# Designing a minibinder against PilT

The target was a bacterial protein annotated as twitching motility protein PilT. Its site combined a hydrophobic helical patch, a stretch of loops bearing acidic side chains, and a second nonpolar patch bordered by lysines.

Target sequence: MISCAVHGKMTVLLNPFLPKSEISDIRTSPVRYFLMRHLDTCIVIAYLNGNKAIAEKLKSHLPDIAINSLVLGELLYGARASARSSENPERLKKFVNIVDIADYDEKSADAYSKIRLSLRQTGRPIGETDMLIASVAIADNAILVTDNTKQFENIENLMLENWLRE

Starting binder, 76 residues: MSEDAKKMVDLIFELHRKYGSPRGKWVVPPKEYSDGLKRIASGKSIKEKVKLAKEFLDELEKRKDKKFNEIMGLDD

The two are predicted to dock like this:
Amino acid sequence: MISCAVHGKMTVLLNPFLPKSEISDIRTSPVRYFLMRHLDTCIVIAYLNGNKAIAEKLKSHLPDIAINSLVLGELLYGARASARSSENPERLKKFVNIVDIADYDEKSADAYSKIRLSLRQTGRPIGETDMLIASVAIADNAILVTDNTKQFENIENLMLENWLRE
Amino acid sequence: MSEDAKKMVDLIFELHRKYGSPRGKWVVPPKEYSDGLKRIASGKSIKEKVKLAKEFLDELEKRKDKKFNEIMGLDD
Repeated sequence: MISCAVHGKMTVLLNPFLPKSEISDIRTSPVRYFLMRHLDTCIVIAYLNGNKAIAEKLKSHLPDIAINSLVLGELLYGARASARSSENPERLKKFVNIVDIADYDEKSADAYSKIRLSLRQTGRPIGETDMLIASVAIADNAILVTDNTKQFENIENLMLENWLRE
Repeated sequence: MSEDAKKMVDLIFELHRKYGSPRGKWVVPPKEYSDGLKRIASGKSIKEKVKLAKEFLDELEKRKDKKFNEIMGLDD
């Protein structure tokens, strides 16, 4: 989807730099599908609290890191509720500037309806917020990075990583 | 495709993916990025364009590493 759109515009992007005869054989260029990673709230909090292993993983996967808008909301609330509010909002602002924000959109809503139905039919309900978070990750074809992998393990087609364990 | 054309494709794709707006704004302002692309395009040959692209990418990669370490409090 996103990679297909990038390929469709490749000749336009290259026009200022290459003659058309070179562009016509663009199929021989490496095609790389870039998997996004969506960080759950617990992972971002660990980073903001100075976890160096998380920081190194973040650095190694940039620019392909996002948080969804629901996770952003949780982080903003935490910053507002903190006794050290001036320091916490600044660190969060800097973090938000280096990652993508993944919005809940029509594709997310489609994924959400399928997830909710599937979990109901199998008798394995999870929290509403967790279903919404998974929905955004599936809509973006992304790996969800979370310490709470057991909550998400029964969601079909959801890729999971845990940066706090192993 | 010629060797230099393959290099050019790789360099432009990497520049755009990492440093194009909005993803790249924390490293390089969008106007400065656009001006950098114009400078590359003004090269008189494909070899010169490749050289200019490599130089721009290297500059931005160094800037990114420095800014990431400063933002995140990582030493060295």

All structures were computed, and each effect on binding was a call based on how a predicted interface was rated, with nothing measured.

The binder's first two helices covered target Leu14 and Phe17, while its third lay against target Leu62 and Ile98. Each variant was built on the baseline, the best design so far, and compared with it. Below, residues belong to the binder unless marked as the target's.

## Variant 1

The p.Phe13Met + p.Lys18Glu + p.Leu37Trp + p.Phe68Lys variant was predicted to bind far worse than the baseline. It could not be placed reliably. Phe13 had packed against target Met10 and Phe34, Lys18 against target Pro63, and Leu37 against target Phe17. Phe68 had lain among target Leu58, Leu62 and Ile98, probably poor surroundings for a charged lysine.

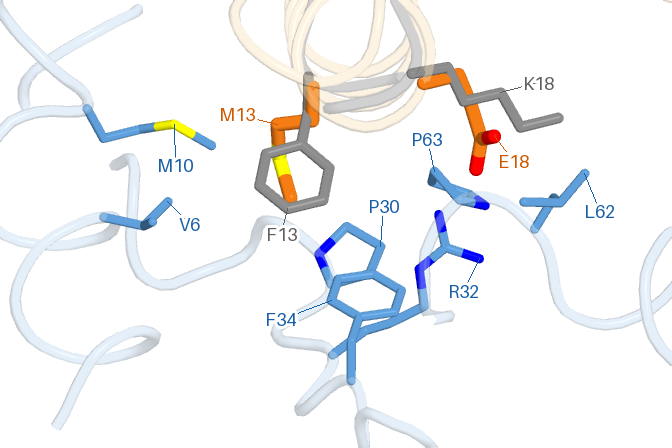
Mutations p.Phe13Met + p.Lys18Glu laid onto the earlier pose near target Met10, Phe34 and Pro63, with old side chains gray, new ones orange and target residues blue. Each close-up shows one of several predicted models, with close polar atoms joined by dashes; the text goes by what most predictions agree on, which may be fewer bonds.

## Variant 2

For predicted binding, p.His16Arg + p.Phe68Met + p.Ile71Gly + p.Met72Asp was very harmful. No dependable pose emerged. His16 had touched target Leu13, and the other residues formed helix 3's nonpolar face. Glycine removed the side chain that met target Lys94, and aspartate brought charge where Met72 had met target Tyr47, Phe95 and Ile98. Either could have weakened that face.

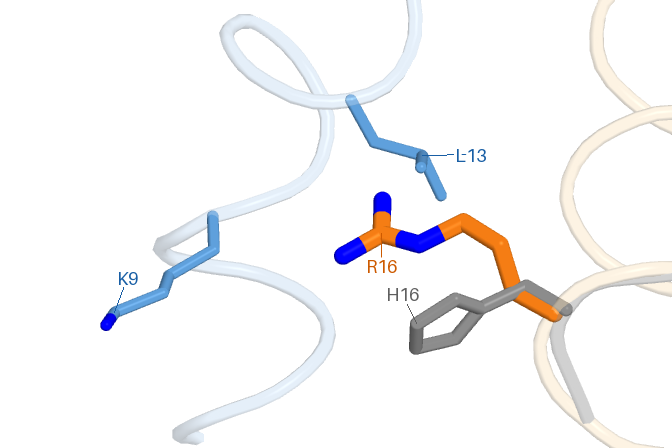
Mutation p.His16Arg laid onto the earlier pose beside target Lys9 and Leu13.

## Variant 3

Swapping in p.Arg17Glu + p.Asp65Lys + p.Asn69Glu + p.Ile71Val gave a weaker predicted binder. Its position was uncertain. Arg17 had formed a salt bridge with target Asp64, which glutamate would be expected to repel. In helix 3, Asp65 and Asn69 had only grazed target Lys59, and valine shortened the side chain that had reached target Lys94.

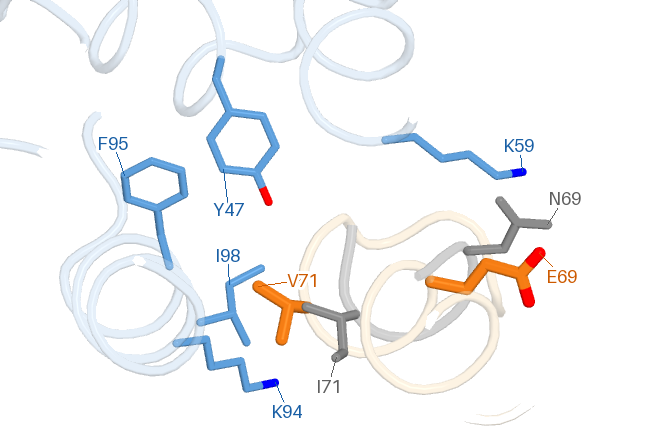
Mutations p.Ile71Val + p.Asn69Glu with target Lys59, Lys94 and Ile98.

## Variant 4

The p.Ala5Ser + p.Met8Leu + p.Lys25Pro + p.Lys64Tyr variant was predicted to bind better. Lys64 had made no lasting contact, whereas Tyr64 packed against target Lys59 and hydrogen-bonded to its backbone. Leu8 preserved the packing on target Phe17 and Leu18, Ser5 only brushed target Glu22, and Pro25 lightly met target Leu62 and Ile98. Tyrosine was a plausible contributor, although its effect was not isolated. All four mutations entered the baseline.

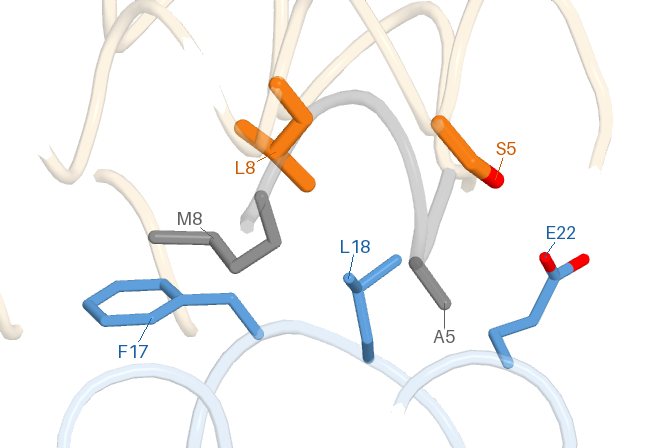
Mutations p.Met8Leu + p.Ala5Ser with target Phe17, Leu18 and Glu22.

## Variant 5

For modelled binding, p.Phe13Leu + p.Gly24Ser + p.Pro25His + p.Tyr64Leu was harmful. Phe13 had spanned target Met10, Leu14, Pro30 and Tyr33, but the smaller leucine kept only Met10. Leu64, lacking a hydroxyl, lost the hydrogen bond to target Lys59. In the loop, Ser24 stayed marginal and His25 made no lasting contact. Reduced packing may have explained the decline.

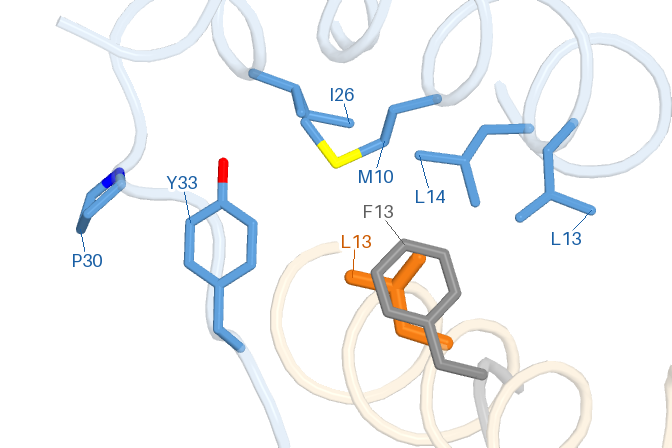
Mutation p.Phe13Leu with target Met10, Leu14, Pro30 and Tyr33.

## Variant 6

Introducing p.Ser5Arg + p.Phe13Leu + p.Arg23Val + p.Pro25Tyr left a much weaker predicted binder. It had no trustworthy pose. Ser5 and Pro25 had been peripheral, but loop residue Arg23 had paired with target Asp64 and Asp100. Valine could form neither salt bridge, and this probably compounded the loss of the Phe13 ring.

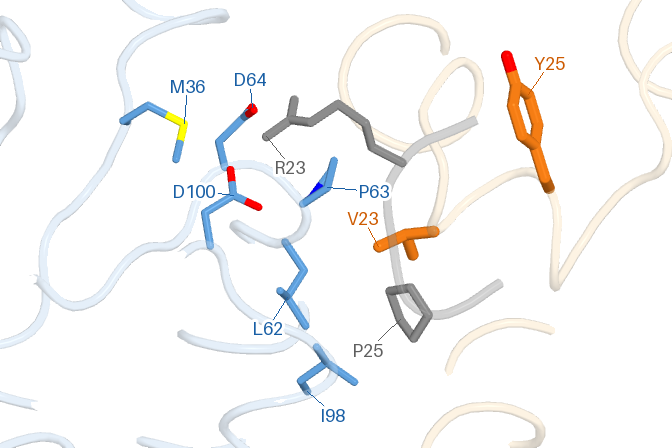
Mutations p.Arg23Val + p.Pro25Tyr laid onto the earlier pose near target Asp64, Ile98 and Asp100.

## Variant 7

The p.Asp10Leu + p.Tyr64Arg variant was judged worse in predicted binding. Leu10 exchanged a hydrogen bond with target Tyr33 for packing on target Phe34. Arg64 hydrogen-bonded to the backbone of target Lys59, Ser60 and Leu62, while Arg17 lost its bonds to target Ser60 and His61. The arginines may have competed for one stretch of backbone, so new hydrogen bonds need not mean a net gain.

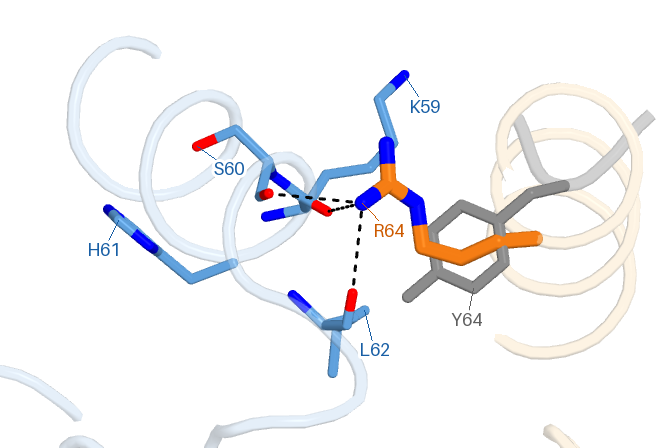
Mutation p.Tyr64Arg with target Lys59, Ser60, His61 and Leu62.

## Variant 8

The effect of p.Leu8His + p.Ile12Tyr + p.Phe13Ala + p.Glu14His on computed binding was strongly harmful. The placement was unreliable. Glu14 had scarcely met the target, but Leu8, Ile12 and Phe13 had together covered target Met10, Leu14, Phe17 and Leu18. A polar ring, a bulkier side chain and a truncation probably spoiled this hydrophobic fit.

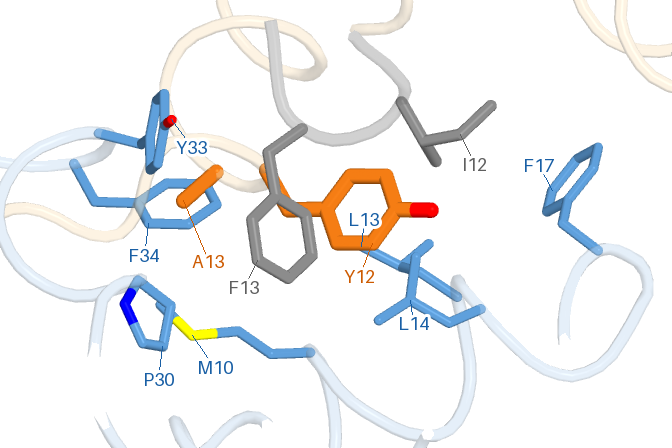
Mutations p.Phe13Ala + p.Ile12Tyr laid onto the earlier pose near target Met10, Leu14 and Phe17.

## Variant 9

Swapping in p.Ile12Val + p.Arg17Ile + p.Arg23Lys + p.Leu37Phe produced a far weaker predicted binder. No pose was convincing. Arg17 had bonded to the backbone of target Ser60, His61 and Leu62, which an isoleucine side chain cannot do. Lys23 retained charge but lacked arginine's broad hydrogen-bonding group, and the other mutations resized side chains touching target Phe17.

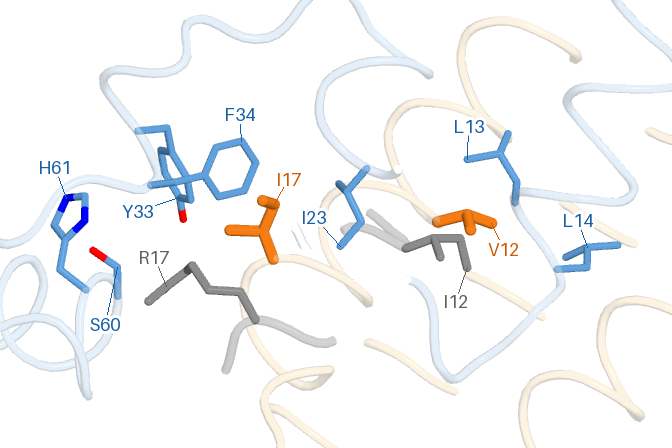
Mutations p.Arg17Ile + p.Ile12Val with target Leu14, Tyr33, Ser60 and His61.

## Variant 10

The p.Ser5Pro + p.Leu37Val variant was predicted to bind worse. Pro5 still brushed target Leu18 and Glu22, and Val37 still packed on target Phe17, so these contacts did not explain the result. Both proline and valine can destabilize helices, which may have mattered.

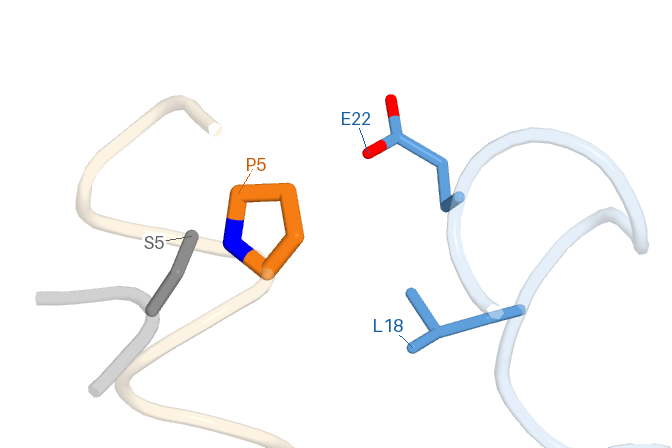
Mutation p.Ser5Pro with target Leu18 and Glu22.

## Variant 11

For predicted binding, p.Met1Ser + p.Arg17Glu was very damaging. The model found no reliable arrangement. Serine removed the nonpolar chain that had rested on target Ile26. Glutamate again reversed the charge facing target Asp64, consistent with variant 3, although it was never tested alone.

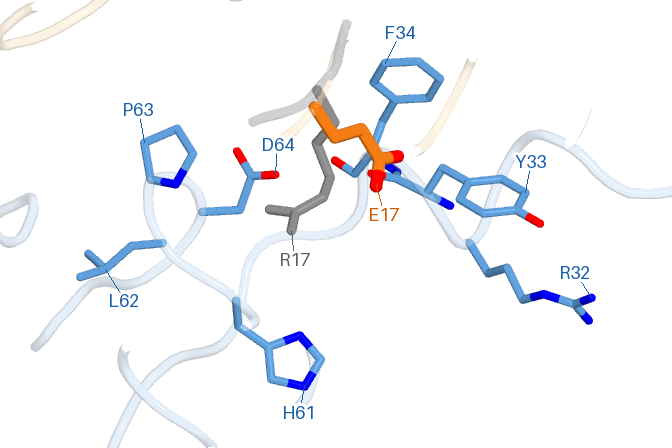
Mutation p.Arg17Glu laid onto the earlier pose near target Tyr33, His61 and Asp64.

## Variant 12

With p.Phe13Lys + p.His16Leu, the binder was expected to be much weaker. Its pose was doubtful. Leucine seemed chemically compatible with target Leu13, the partner of His16. The likelier problem was lysine's charge where Phe13 had packed against target Met10 and Leu14.

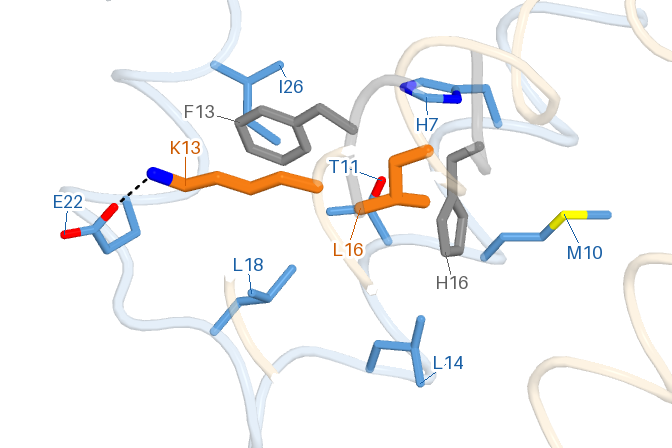
Mutations p.Phe13Lys + p.His16Leu with target Met10, Leu14 and Ile26.

## Variant 13

The p.Arg17Lys + p.Ala41Val + p.Asp65Asn + p.Phe68His variant was judged far worse in modelled binding. It lacked a credible pose. Lysine may not have reproduced Arg17's backbone bonds, and valine added bulk against target Pro16 and Phe17. Asparagine removed the charge paired with target Lys59, while histidine made the ring beside target Leu58 and Ile98 more polar.

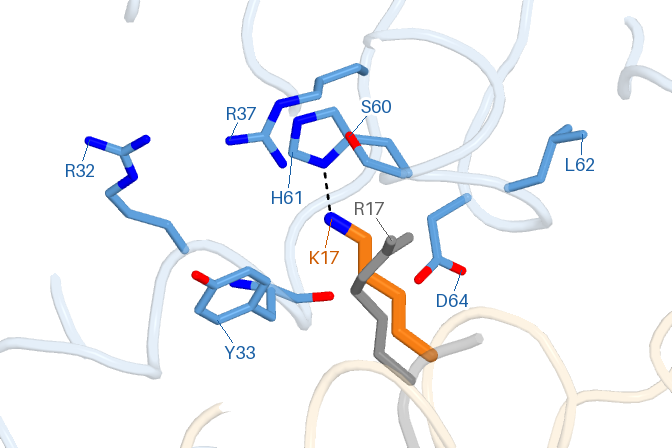
Mutation p.Arg17Lys with target Ser60, His61, Leu62 and Asp64.

## Variant 14

For predicted binding, p.Lys7Glu + p.Glu14Gln + p.His16Gln + p.Gly24Phe was beneficial. Gly24 had hardly reached target Pro63, whereas Phe24 packed against both it and target Leu62. Gln16 maintained contact with target Leu13, and neither Glu7 nor Gln14 engaged the target steadily. Added nonpolar coverage from the loop was a reasonable, unproven explanation. All four mutations were carried forward.

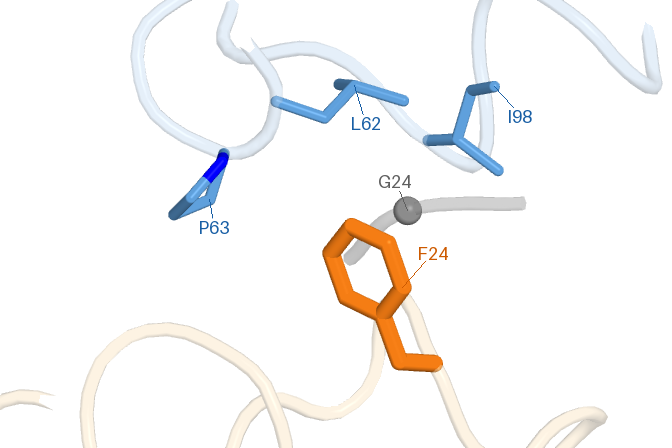
Mutation p.Gly24Phe near target Leu62, Pro63 and Ile98, with the old binder laid onto the new pose.

## Variant 15

Swapping in p.Phe13Val + p.Arg23Met + p.Lys49Val + p.Asp75Gln gave a weaker predicted binder. The pose shifted. Met23 still packed on target Val99 and Asp100 but lost arginine's hydrogen bond and salt bridge there. Val49 only grazed target Phe17, which Lys49 had packed against, and Gln75 lost a faint contact with target Lys52. Val13 reached target Ile26, although Phe13 had lacked steady contacts in this baseline. That gain apparently did not offset the losses.

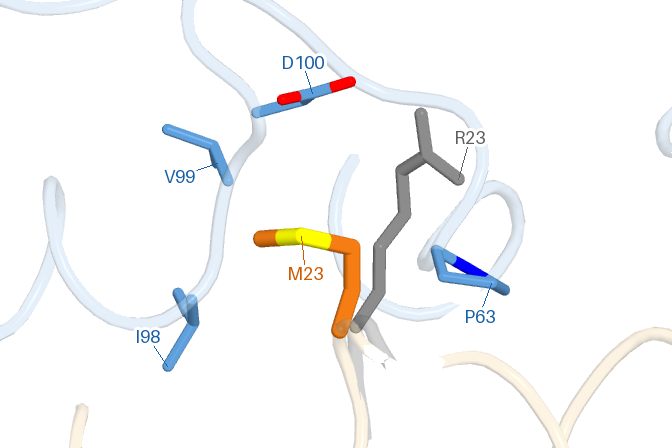
Mutation p.Arg23Met near target Val99 and Asp100, with the old binder laid onto the new pose.

## Variant 16

The p.Leu8Ile + p.Phe24Gln + p.Lys49Pro + p.Met72Gln variant was predicted to bind far worse. Its placement was unresolved. Polar glutamines replaced side chains that had packed on target Leu62 and Pro63 (Phe24) and target Tyr47 and Ile98 (Met72). Near target Phe17, isoleucine altered the branching and proline may have distorted helix 3.

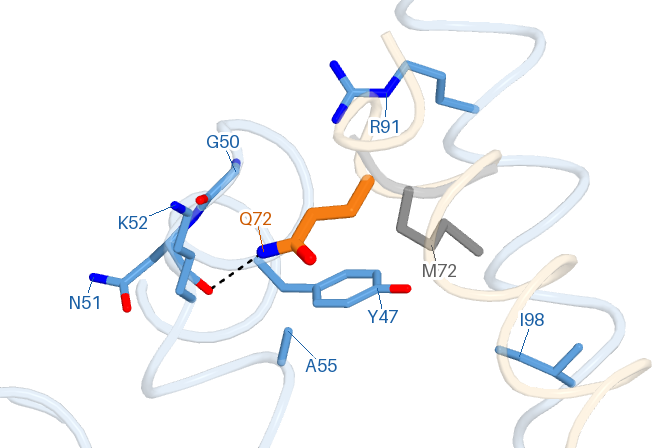
Mutation p.Met72Gln with target Tyr47, Arg91 and Ile98.

## Variant 17

For computed binding, p.Glu61Asp + p.Asp65Val was beneficial. The binder settled into a shifted pose. Asp61 packed on target Pro63, where Glu61 had made no lasting contact. Val65 gave up a salt bridge with target Lys59 and packed on target Leu62, while Arg17 left target Asp64 and gained packing on target Met36. The new fit seemingly outweighed the lost ion pairs, and both mutations joined the baseline.

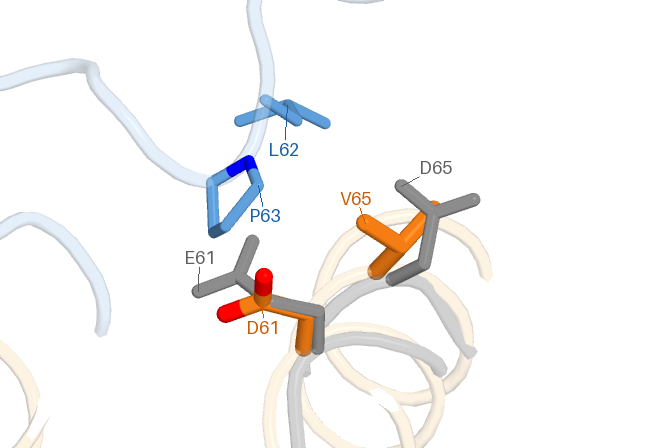
Mutations p.Asp65Val + p.Glu61Asp near target Leu62 and Pro63, with the old binder laid onto the new pose.

## Variant 18

Introducing p.Phe13Tyr + p.Lys18Leu + p.Arg23Leu + p.Asn69Leu left a much weaker predicted binder. No pose could be trusted. Tyrosine added a hydroxyl where Phe13 had met target Met10 and Leu14, and Leu18 could not sustain Lys18's salt bridge with target Asp64. Either may have been costly. Arg23 had packed on target Ile101, and Asn69 had only skimmed target Leu62.

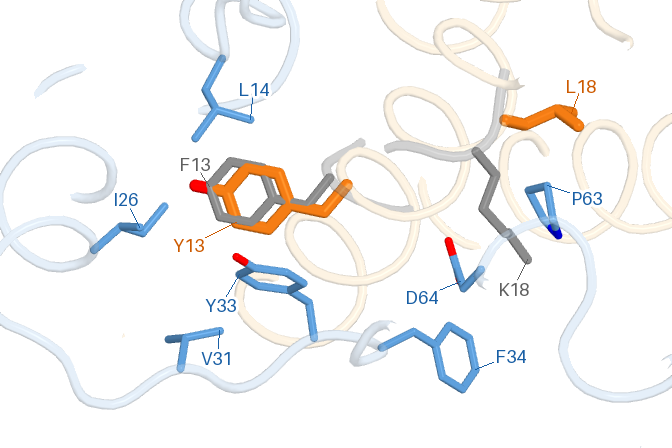
Mutations p.Phe13Tyr + p.Lys18Leu with target Leu14, Phe34 and Asp64.

## The resulting design

Variant 17, which included the mutations of variants 4 and 14, was the best overall. It was predicted to bind far better than the starting design, with a confidently modelled interface.

Final sequence: MSEDSKELVDLIFQLQRKYGSPRFPWVVPPKEYSDGLKRIASGKSIKEKVKLAKEFLDELDKRYVKKFNEIMGLDD

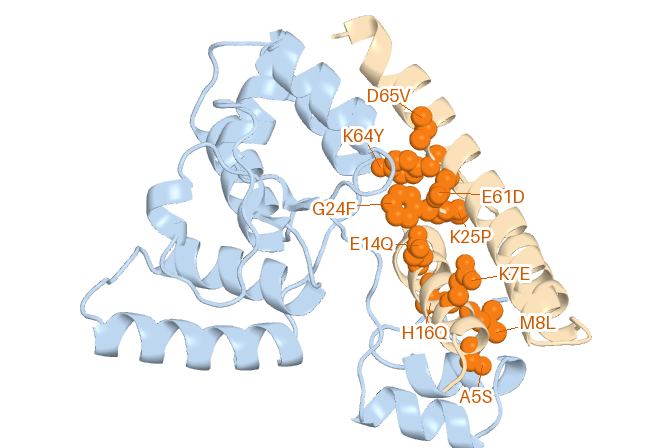
The whole final complex, with the target pale blue, the binder pale orange and side chains that differ from the start as orange spheres.

## What the predictions favored

Because mutations came in groups, preferences at single positions remained inferences.

On the first hydrophobic patch, the predictions favored nonpolar side chains: Leu8, Ile12, Leu37, Ile40 and Ala41 around target Phe17, and Phe13 against target Met10 and Leu14. The second patch favored Phe68, Ile71 and Met72, which together covered target Tyr47, Leu58, Phe95 and Ile98. Nearby, the improved designs added Val65 on target Leu62, Asp61 and Tyr64 on target Pro63, and Phe24, which finally rested on target Val99 and Asp100.

The acidic residues favored positive partners, with Arg17 finally pairing with target Asp100 and Asp140, and Lys18 with target Asp64. Every variant that replaced Phe13, Arg17, Arg23 or Phe68 was predicted to bind worse, even with similar side chains. The predictions therefore favored keeping these residues and avoiding negative charge at position 17, polar replacements at positions 68 and 72, and proline within the contacting helices.